The antibody studied here covers a surface made mostly of loops on a putative pre-16S rRNA nuclease from the Bacteroidota/Chlorobiota group. This surface takes in the polar N-terminal segment, a leucine-bearing loop with the neighbouring strands, and the C-terminal end of the chain.

The target sequence is MDSSQPRIAAVDYGTRRVGLAVTDPLRLFAQPLGAFPPDEAVRQLQRLHERDGLATVVVGWPLLEDGTEGKATRRVEPFVGRLRNVLPGVVVVKQDERYTSQRAAEALVVAGVRKKARREKGRLDAAAATLILQDYLDEGGRE

The starting antibody Fv has the sequence VH: EVQLQESGPSLVKPSQTLSLTCSVTGDSITKYVSNWIRKFPGNKLEYMGYISVDGSTAYSPSLKSRISITRDTSKNQHYLQLNSVTSEDTATYYCASMEAYKGIFRDYWGQGTTLTVSS VL: DIVMTQSHKFMSTSVGHRVSITCKASQDIGKILAWYQQKPGQSPKLLIYWASTRATGVPDRFTGSGSGTDFTLTISNVQSEDLADYFCQQMNSFPLTFGGGTKLEIK

Backbone model:
């Protein structure tokens, strides 16, 4: 029997690459898992669910600056549906990600990651997913 | 300032149940993951389990048939119960509160309470 | 359970010297490792989390490094108050297992 609570994961969706992050077993930290093509990202989440359990997947929701939906959220919506279909029993939630990309870039600067490496899509996408998850946790999502 | 203090018996006989209290001041226990850890006479630490902010619990597999962690949020206390103790349960018991906010990890430990299991 | 191994149970050094304490995980834990200091008669105190991030108030002579399975706590310019047990702990997978500890003695 699994004696720990399931993890929480986060997704920063892109059509070519998806950033992933996951919590520790106590749901204290958001940590990057990496960035993957969409099909591989789904497989990573399925493996995580099988290995450690998943309670929630937090999907970055790219609202327009005025808080309304647009082309970016319409692009993400099918992926949310896919996750709900292939991760039975897992709650999939949408998290406002306005300004997360800028904060991810700033976080990589603080960590000392070189400018060229920071612009690689995989590093920015994984950092963005980590910030999405950390915001969710900070807002009380640990329950 | 968050402070933790363990209390309970210092001596328990084999087969009895150990019951310990962690009293927390300075902040509500509902904001922290509350942990129990013990240190054996040979200087080894063992993670025992936790009760999370939402009241859900998890226990180390080696202990899960004997351990229970509960809390009383109105008293700002959490509790460790360990059933069917043997001399191998002789240890110093610590409670520890853990939090992370905006990626900054903090922990707060009690002073520890020593339990001897002896006939 | 993930086994955490600190290969040296005892280490001895002198004030002003540099010492490195090692910790090895039985499987890849990324950087999800903490270091604790426990001085005689005191509770454990967090020194390092995420393998290399110093906790609030910890002197910069304490540095952590490593990822995956091999981790090191380095104490530069050792002070007499650094006499303590040092434990690593992985937080990658439940249960959150500790290393066996390394006792640092100051000559």
């Amino acid at each position: 029997m699994d004696s720990s609570q399931p993890r929480i994961a986060a997704v920063d969706y892109g059509t070519r690459r998806v950033g992933l992050a996951v919590t520790d077993p106590l749901r204290l930290f958001a940590q990057p898992l990496g960035a993957f093509p969409p099909d591989e990202a789904v497989r990573q989440l399925q493996r995580l669910h099988e290995r450690d359990g998943l309670a929630t997947v937090v999907v970055g929701w790219p609202l327009l600056e005025d808080g309304t939906e647009g082309k970016a959220t319409r692009r993400v919506e099918p992926f949310v549906g896919r996750l709900r279909n292939v991760l039975p029993g897992v709650v999939v939630v949408k998290q406002d990600e306005r300004y997360t990309s800028q904060r991810a870039a700033e976080a990589l600067v603080v960590a000392g990651v070189r400018k060229k490496a920071r612009r690689e899509k995989g590093r920015l996408d994984a950092a963005a997913a980590t910030l999405i998850l950390q915001d969710y946790l900070d807002e009380g999502g640990r329950e | 300032e968050v402070q933790l203090q363990e209390s309970g018996p210092s001596l328990v006989k084999p087969s009895q149940t150990l019951s310990l209290t962690c009293s927390v001041t300075g902040d509500s226990i509902t904001k922290y993951v509350s942990n129990w850890i013990r240190k054996f006479p040979g200087n080894k630490l063992e993670y025992m389990g936790y009760i999370s902010v939402d009241g859900s619990t998890a226990y180390s597999p080696s202990l899960k048939s004997r351990i229970s962690i509960t809390r009383d949020t109105s008293k700002n206390q959490h509790y460790l119960q360990l059933n069917s103790v043997t001399s191998e349960d002789t240890a110093t018991y610590y409670c520890a509160s853990m939090e992370a906010y905006k990626g900054i990890f903090r922990d707060y430990w009690g002073q520890g309470t020593t339990l001897t299991v002896s006939s | 359970d993930i086994v955490m191994t600190q290969s040296h149970k005892f280490m001895s050094t002198s004030v002003g010297h540099r010492v490195s304490i090692t910790c090895k995980a039985s499987q890849d834990i990324g950087k999800i490792l903490a270091w604790y200091q426990q001085k005689p008669g005191q509770s454990p105190k967090l020194l390092i989390y995420w393998a290399s991030t110093r906790a609030t108030g910890v002197p910069d002579r304490f540095t952590g490094s490593g990822s995956g399975t091999d981790f090191t706590l380095t104490i530069s310019n050792v002070q007499s108050e650094d006499l303590a047990d040092y434990f690593c702990q992985q937080m990658n997978s439940f249960p959150l297992t500790f290393g066996g500890g390394t006792k640092l003695e100051i000559k």

Residues are numbered sequentially along each chain, not by an antibody scheme. Those marked HC (heavy chain) or LC (light chain) belong to the binder, and unmarked residues to the target. All structures and binding outcomes are computational estimates, not measurements. Each mutant is compared with the parent sequence, the best design up to that point.

The first mutant is HC Ser52→Trp + HC Ala58→Gly, both in CDR-H2, where the serine grazes Gln5 and the alanine rests against Ser4. It is predicted to bind worse. HC Trp52 hydrogen-bonds to Gln5 and reaches Leu26, Arg27 and Arg142, while HC Gly58 only brushes Ser3. The added contacts may not repay the crowding of a large ring or the loss of the alanine's methyl group.

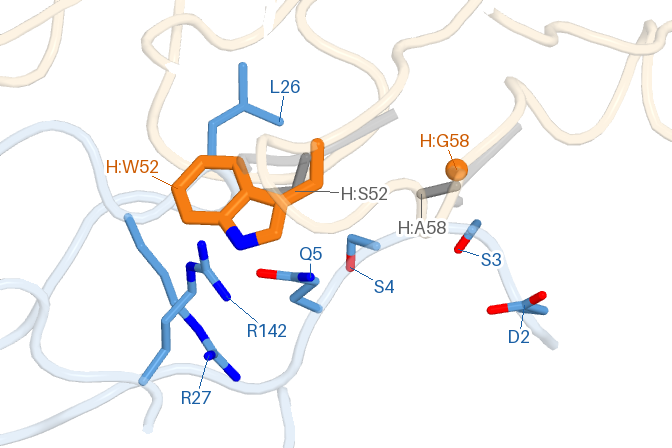
HC Ser52→Trp + HC Ala58→Gly near Ser4, Gln5, Leu26 and Arg142, with old side chains in gray, new ones in orange and target residues in blue. These views use one predicted model apiece and draw its polar contacts as dashes; the discussion ignores those that don't recur across predictions.

LC Ile32→Val + LC Phe94→Ser alters a CDR-L1 residue lying against Gln31 and a CDR-L3 ring covering Ser3 and Ser4. The pair underperforms in silico. The valine hardly reaches Gln31, and the serine trades the ring's packing for a hydrogen bond to the Ser3 backbone. Both side chains shrink, so lost surface contact is a plausible cause.

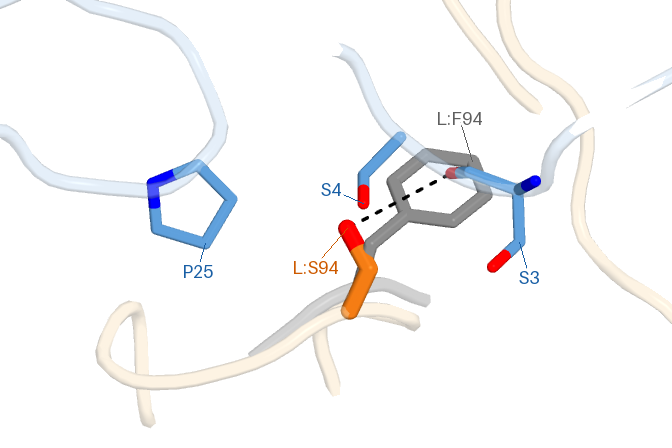
LC Phe94→Ser beside Ser3, Ser4 and Pro25.

In HC Val53→Ile + LC Tyr49→Leu, the CDR-H2 valine only skims Arg142, and the framework tyrosine has no steady contact with the target. Predicted binding is far worse, and the mutant cannot be placed reliably on the target. The original contacts do not explain so large a loss.

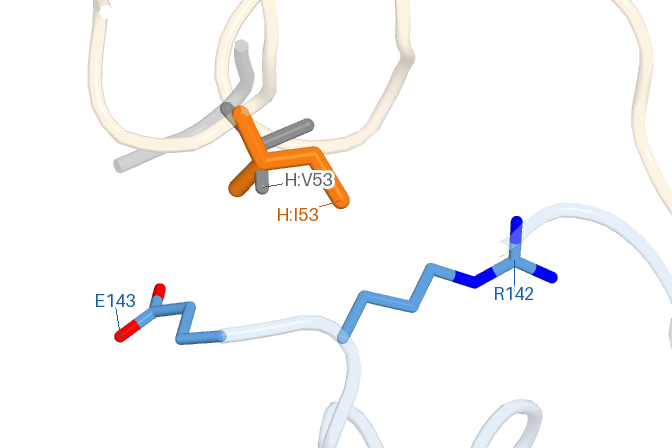
HC Val53→Ile with Arg142 and Glu143.

HC Ser56→Ile + LC Phe94→Trp replaces a CDR-H2 hydroxyl bonded to Gln5 and the ring over Ser3 and Ser4. This mutant outperforms the starting design in silico and becomes the parent sequence. LC Trp94 keeps both contacts and extends to Pro25. HC Ile56 touches Gln5 only lightly, but HC Tyr50 gains hydrogen bonds to Gln5 and the Pro25 backbone. The broader ring and the better-engaged tyrosine may both contribute, although neither mutation is tested alone.

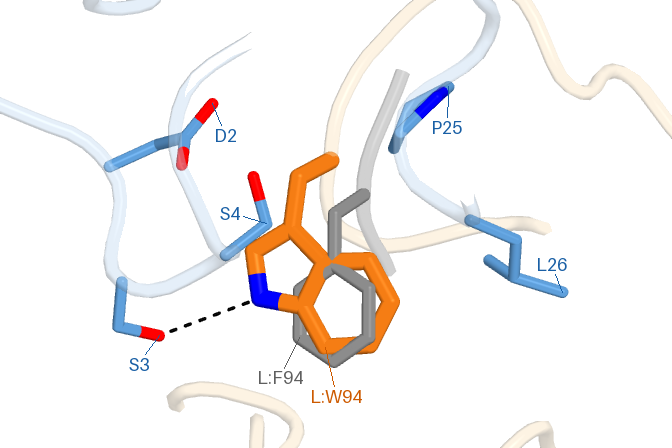
LC Phe94→Trp among Ser3, Ser4, Pro25 and Leu26.

The next mutant, HC Lys102→Met + LC Leu96→Ile, changes a CDR-H3 residue whose backbone bonds to Asp138 and a CDR-L3 leucine set against Leu26. The prediction is for worse binding. The antibody adopts a different pose, with the methionine against Ala107, Ala127 and Leu131, though the isoleucine still meets Leu26. Exchanging a positive charge near Asp138 for a hydrophobic side chain may draw the loop toward this other patch.

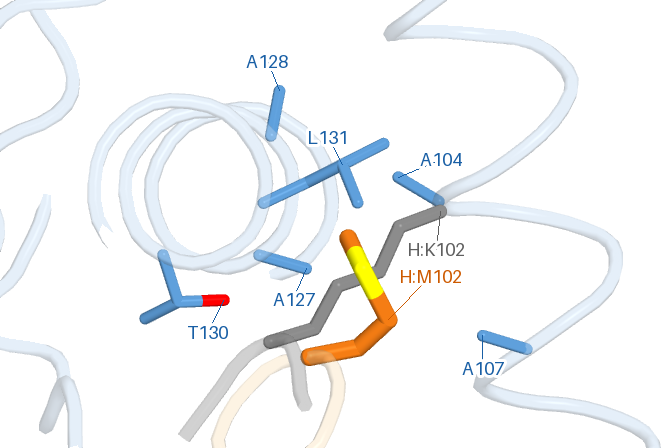
HC Lys102→Met near Ala107, Ala127 and Leu131, with the old binder laid onto the new pose.

HC Asp54→Ser removes a CDR-H2 carboxylate that lies just within reach of Arg142. The mutant is predicted to bind better, and the serine is carried forward. It settles against Glu143, while the HC Ala100 backbone bonds to Arg142 and HC Lys64 meets Asp2; some packing against Leu28, Phe29 and Pro32 is lost. A neutral residue probably suits this spot because it can approach the acidic Glu143 without repulsion.

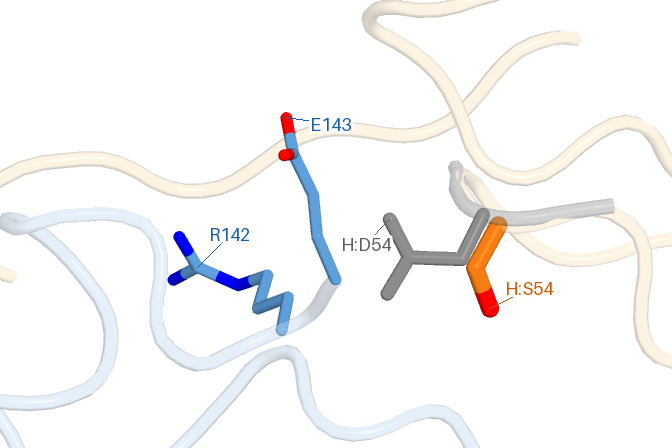
HC Asp54→Ser next to Arg142 and Glu143.

HC Tyr50→Val concerns a CDR-H2 residue that hydrogen-bonds to Ser4, Gln5 and the backbones of Gln5 and Pro25, with its ring against Gln5 and Leu26. In silico, the mutant underperforms by a wide margin. The pose shifts, the valine makes only glancing contact with Leu26 and Leu28, and HC Val33 moves from Leu26 to Leu28 and Phe29. The tyrosine appears to hold the N-terminal segment and the leucine loop in register, which a short aliphatic group cannot do.

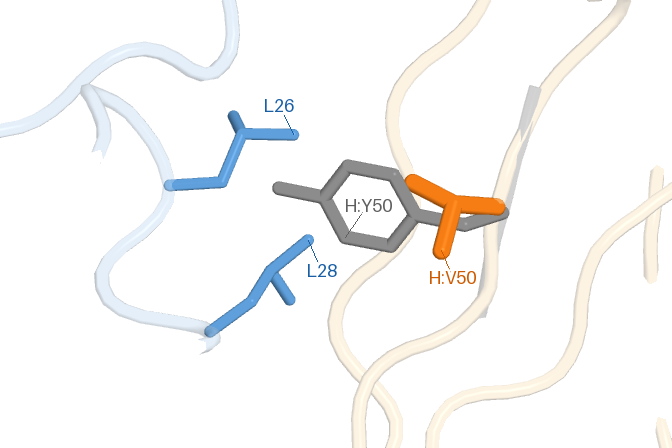
HC Tyr50→Val near Leu26 and Leu28, with the old binder laid onto the new pose.

HC Tyr50→Asn + LC Met91→Arg changes the same tyrosine along with a CDR-L3 methionine that lies against Phe29. This combination is predicted to bind much worse. The asparagine bonds to Gln5 but no longer covers Leu26, and the arginine leaves Phe29 for slight contact with Asp24 and Pro25. Both mutations put polar groups where hydrophobic surfaces met, and either could be costly.

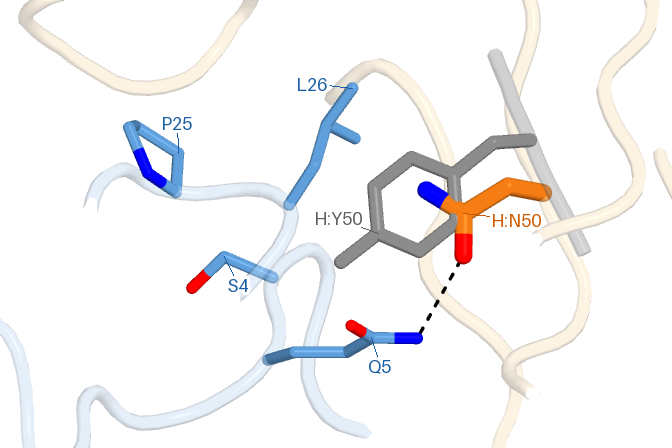
HC Tyr50→Asn with Ser4, Gln5, Pro25 and Leu26.

HC Tyr50→His puts a smaller aromatic ring in place of the one bridging Gln5 and Leu26. Predicted binding is far worse than that of the parent sequence. The histidine still lies against Leu26 but makes none of the tyrosine's hydrogen bonds, and HC Val33 loses Leu26. A ring alone is apparently insufficient, and the position seems to need the reach of the phenolic hydroxyl as well.

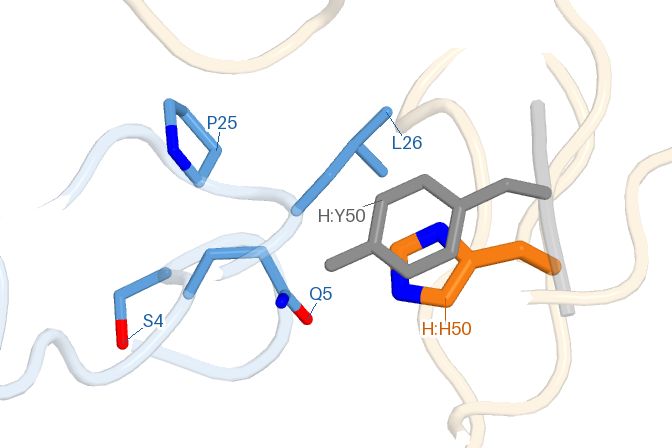
HC Tyr50→His with Ser4, Gln5, Pro25 and Leu26.

With LC Ile32→Asn, an amide replaces the hydrocarbon resting against Gln31. The mutant underperforms heavily in silico. The asparagine does hydrogen-bond to Gln31, but LC Trp94 loses Pro25 and HC Lys64 loses Asp2. An exposed hydrogen bond competes with water and may be worth less than the isoleucine's packing, a reading consistent with the earlier valine mutant.

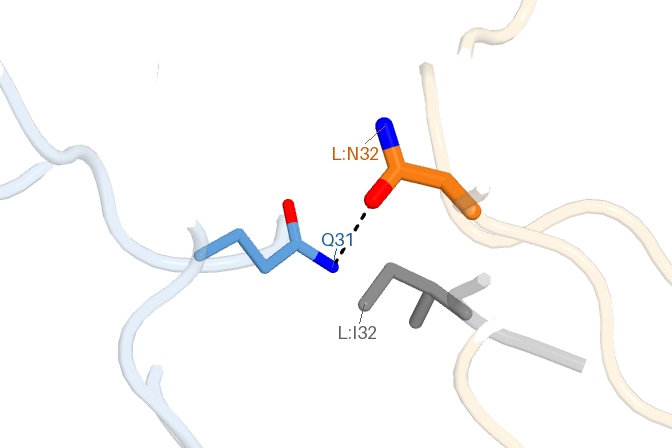
LC Ile32→Asn beside Gln31.

HC Ala100→Asp + LC Leu96→Ile involves a CDR-H3 alanine that sits against Leu28 and bonds through its backbone to Arg142, together with the leucine facing Leu26. It is predicted to bind far worse, and no dependable complex emerges. Forcing a carboxylate against Leu28 is a likely penalty, though the isoleucine may share responsibility.

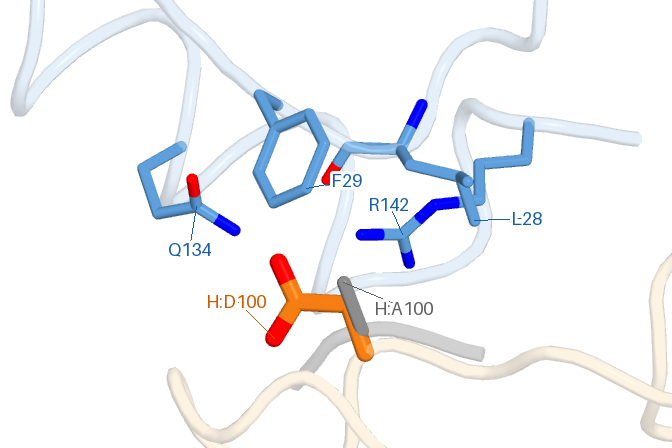
HC Ala100→Asp near Leu28, Phe29 and Arg142, with the mutant laid onto the earlier design's pose.

HC Ser52→Ala + LC Ser93→Tyr changes two peripheral serines, the first grazing Gln5 and the second, in CDR-L3, grazing Arg7 and Pro25. The mutant outperforms the parent sequence in silico, and both mutations are retained. The new side chains touch the same residues just as lightly. Elsewhere, LC Asn92 gains a hydrogen bond to Arg7 and HC Val53 meets Glu143, while HC Tyr50 gives up some hydrogen bonding and LC Trp94 loses Pro25. Any benefit seems indirect, and the contacts do not clearly account for it.

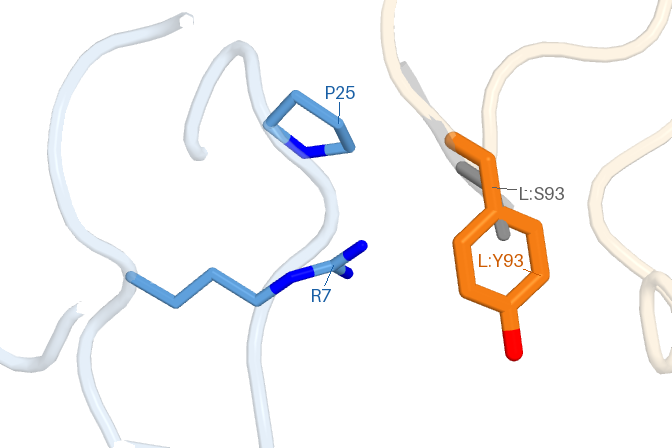
LC Ser93→Tyr near Arg7 and Pro25.

In HC Tyr50→Trp + LC Leu96→Val, both original residues contact Leu26, and the tyrosine also bonds to Ser4 and the Gln5 backbone. Much worse binding is predicted. The tryptophan covers Gln5 and Leu26 without those hydrogen bonds, and the valine scarcely reaches Leu26. HC Ile56 and HC Ala58 also lose their packing against the N-terminal segment. Extra bulk probably cannot substitute for the hydroxyl, and the shorter valine may compound the loss.

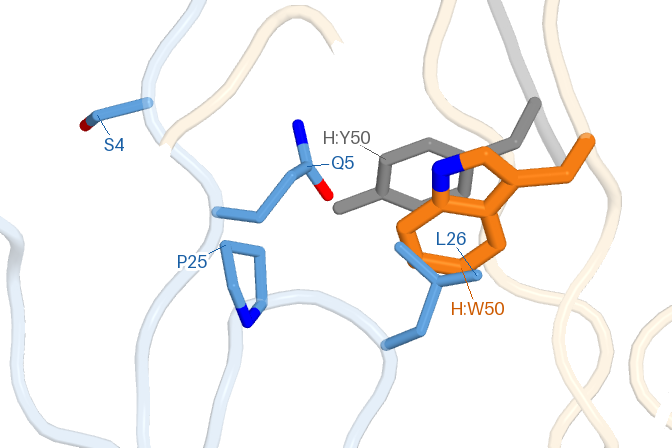
HC Tyr50→Trp with Ser4, Gln5, Pro25 and Leu26.

LC Asn92→Val + LC Leu96→Trp replaces a CDR-L3 asparagine that hydrogen-bonds to Arg7 and Gln31, as well as the leucine against Leu26. The mutant underperforms severely in silico and has no well-defined position on the target. Valine cannot make side-chain hydrogen bonds, and tryptophan may overfill the space beside Leu26, but their effects cannot be separated.

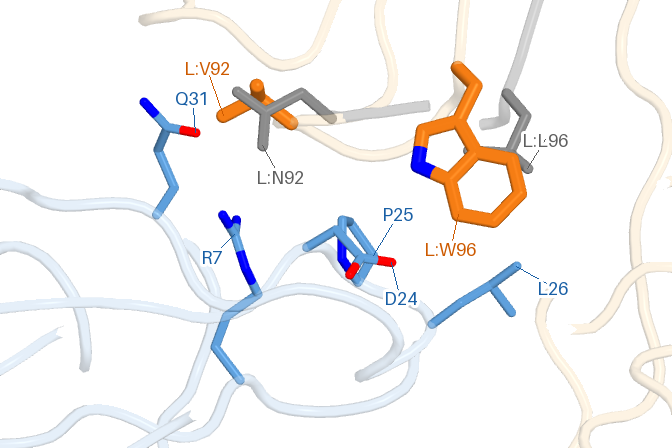
LC Asn92→Val + LC Leu96→Trp near Arg7, Leu26 and Gln31.

HC Tyr101→Ile + LC Asn92→Tyr changes a CDR-H3 ring lying against Asp138 and the same asparagine bonded to Arg7 and Gln31. This pair is predicted to bind worse. The isoleucine only brushes Asp138 and Arg142. LC Tyr92 keeps the backbone bond to Arg7 and rests against Gln31, but the side-chain hydrogen bonds disappear, as does a salt bridge between HC Lys64 and Asp2. These polar losses and the thinner contact with Asp138 plausibly outweigh the new packing.

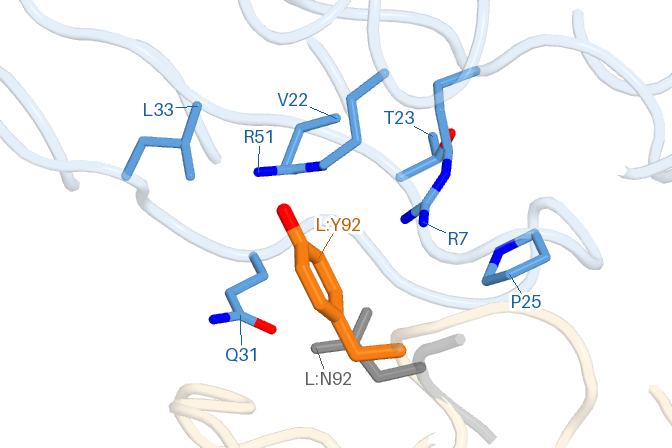
LC Asn92→Tyr near Arg7, Pro25 and Gln31.

The best design overall carries HC Ser52→Ala + HC Asp54→Ser + HC Ser56→Ile + LC Ser93→Tyr + LC Phe94→Trp. It is predicted to bind far better than the starting antibody, with a confidently modelled interface.

Its sequence is VH: EVQLQESGPSLVKPSQTLSLTCSVTGDSITKYVSNWIRKFPGNKLEYMGYIAVSGITAYSPSLKSRISITRDTSKNQHYLQLNSVTSEDTATYYCASMEAYKGIFRDYWGQGTTLTVSS VL: DIVMTQSHKFMSTSVGHRVSITCKASQDIGKILAWYQQKPGQSPKLLIYWASTRATGVPDRFTGSGSGTDFTLTISNVQSEDLADYFCQQMNYWPLTFGGGTKLEIK

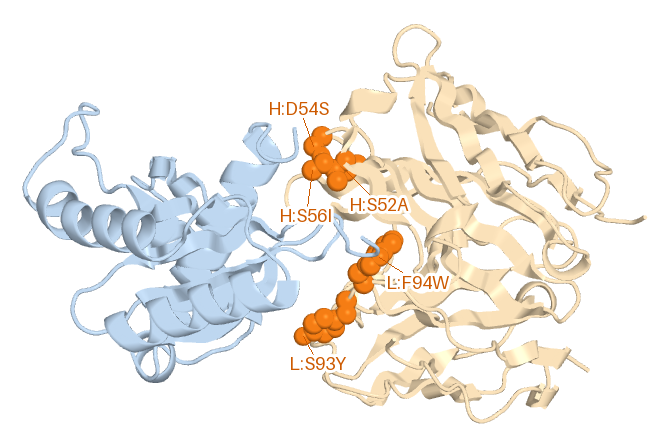
The final complex, with the target in pale blue, the binder in pale orange and the side chains that differ from the start as orange spheres.

For this target, the predictions favor a hydrophobic centre bordered by well-placed polar groups. Leu26, Leu28 and Phe29 are met by nonpolar side chains, including LC Leu96, HC Ala100, HC Phe105 and LC Met91. The clearest preference is for tyrosine at HC 50, whose ring covers Leu26 while it hydrogen-bonds to the N-terminal segment. Isoleucine at LC 32 suits Gln31, and a small neutral residue at HC 54 suits Glu143. Evidence from paired mutations also supports a large aromatic at LC 94 over Ser3 and Ser4, asparagine at LC 92 for Arg7 and Gln31, a small residue at HC 52, and keeping HC Tyr101 and HC Lys102 beside Asp138. The predictions argue against replacing HC Tyr50, placing charge against the hydrophobic loop or an acid beside Glu143, reshaping LC Leu96 (though it is never changed alone), and giving up close packing for an isolated hydrogen bond.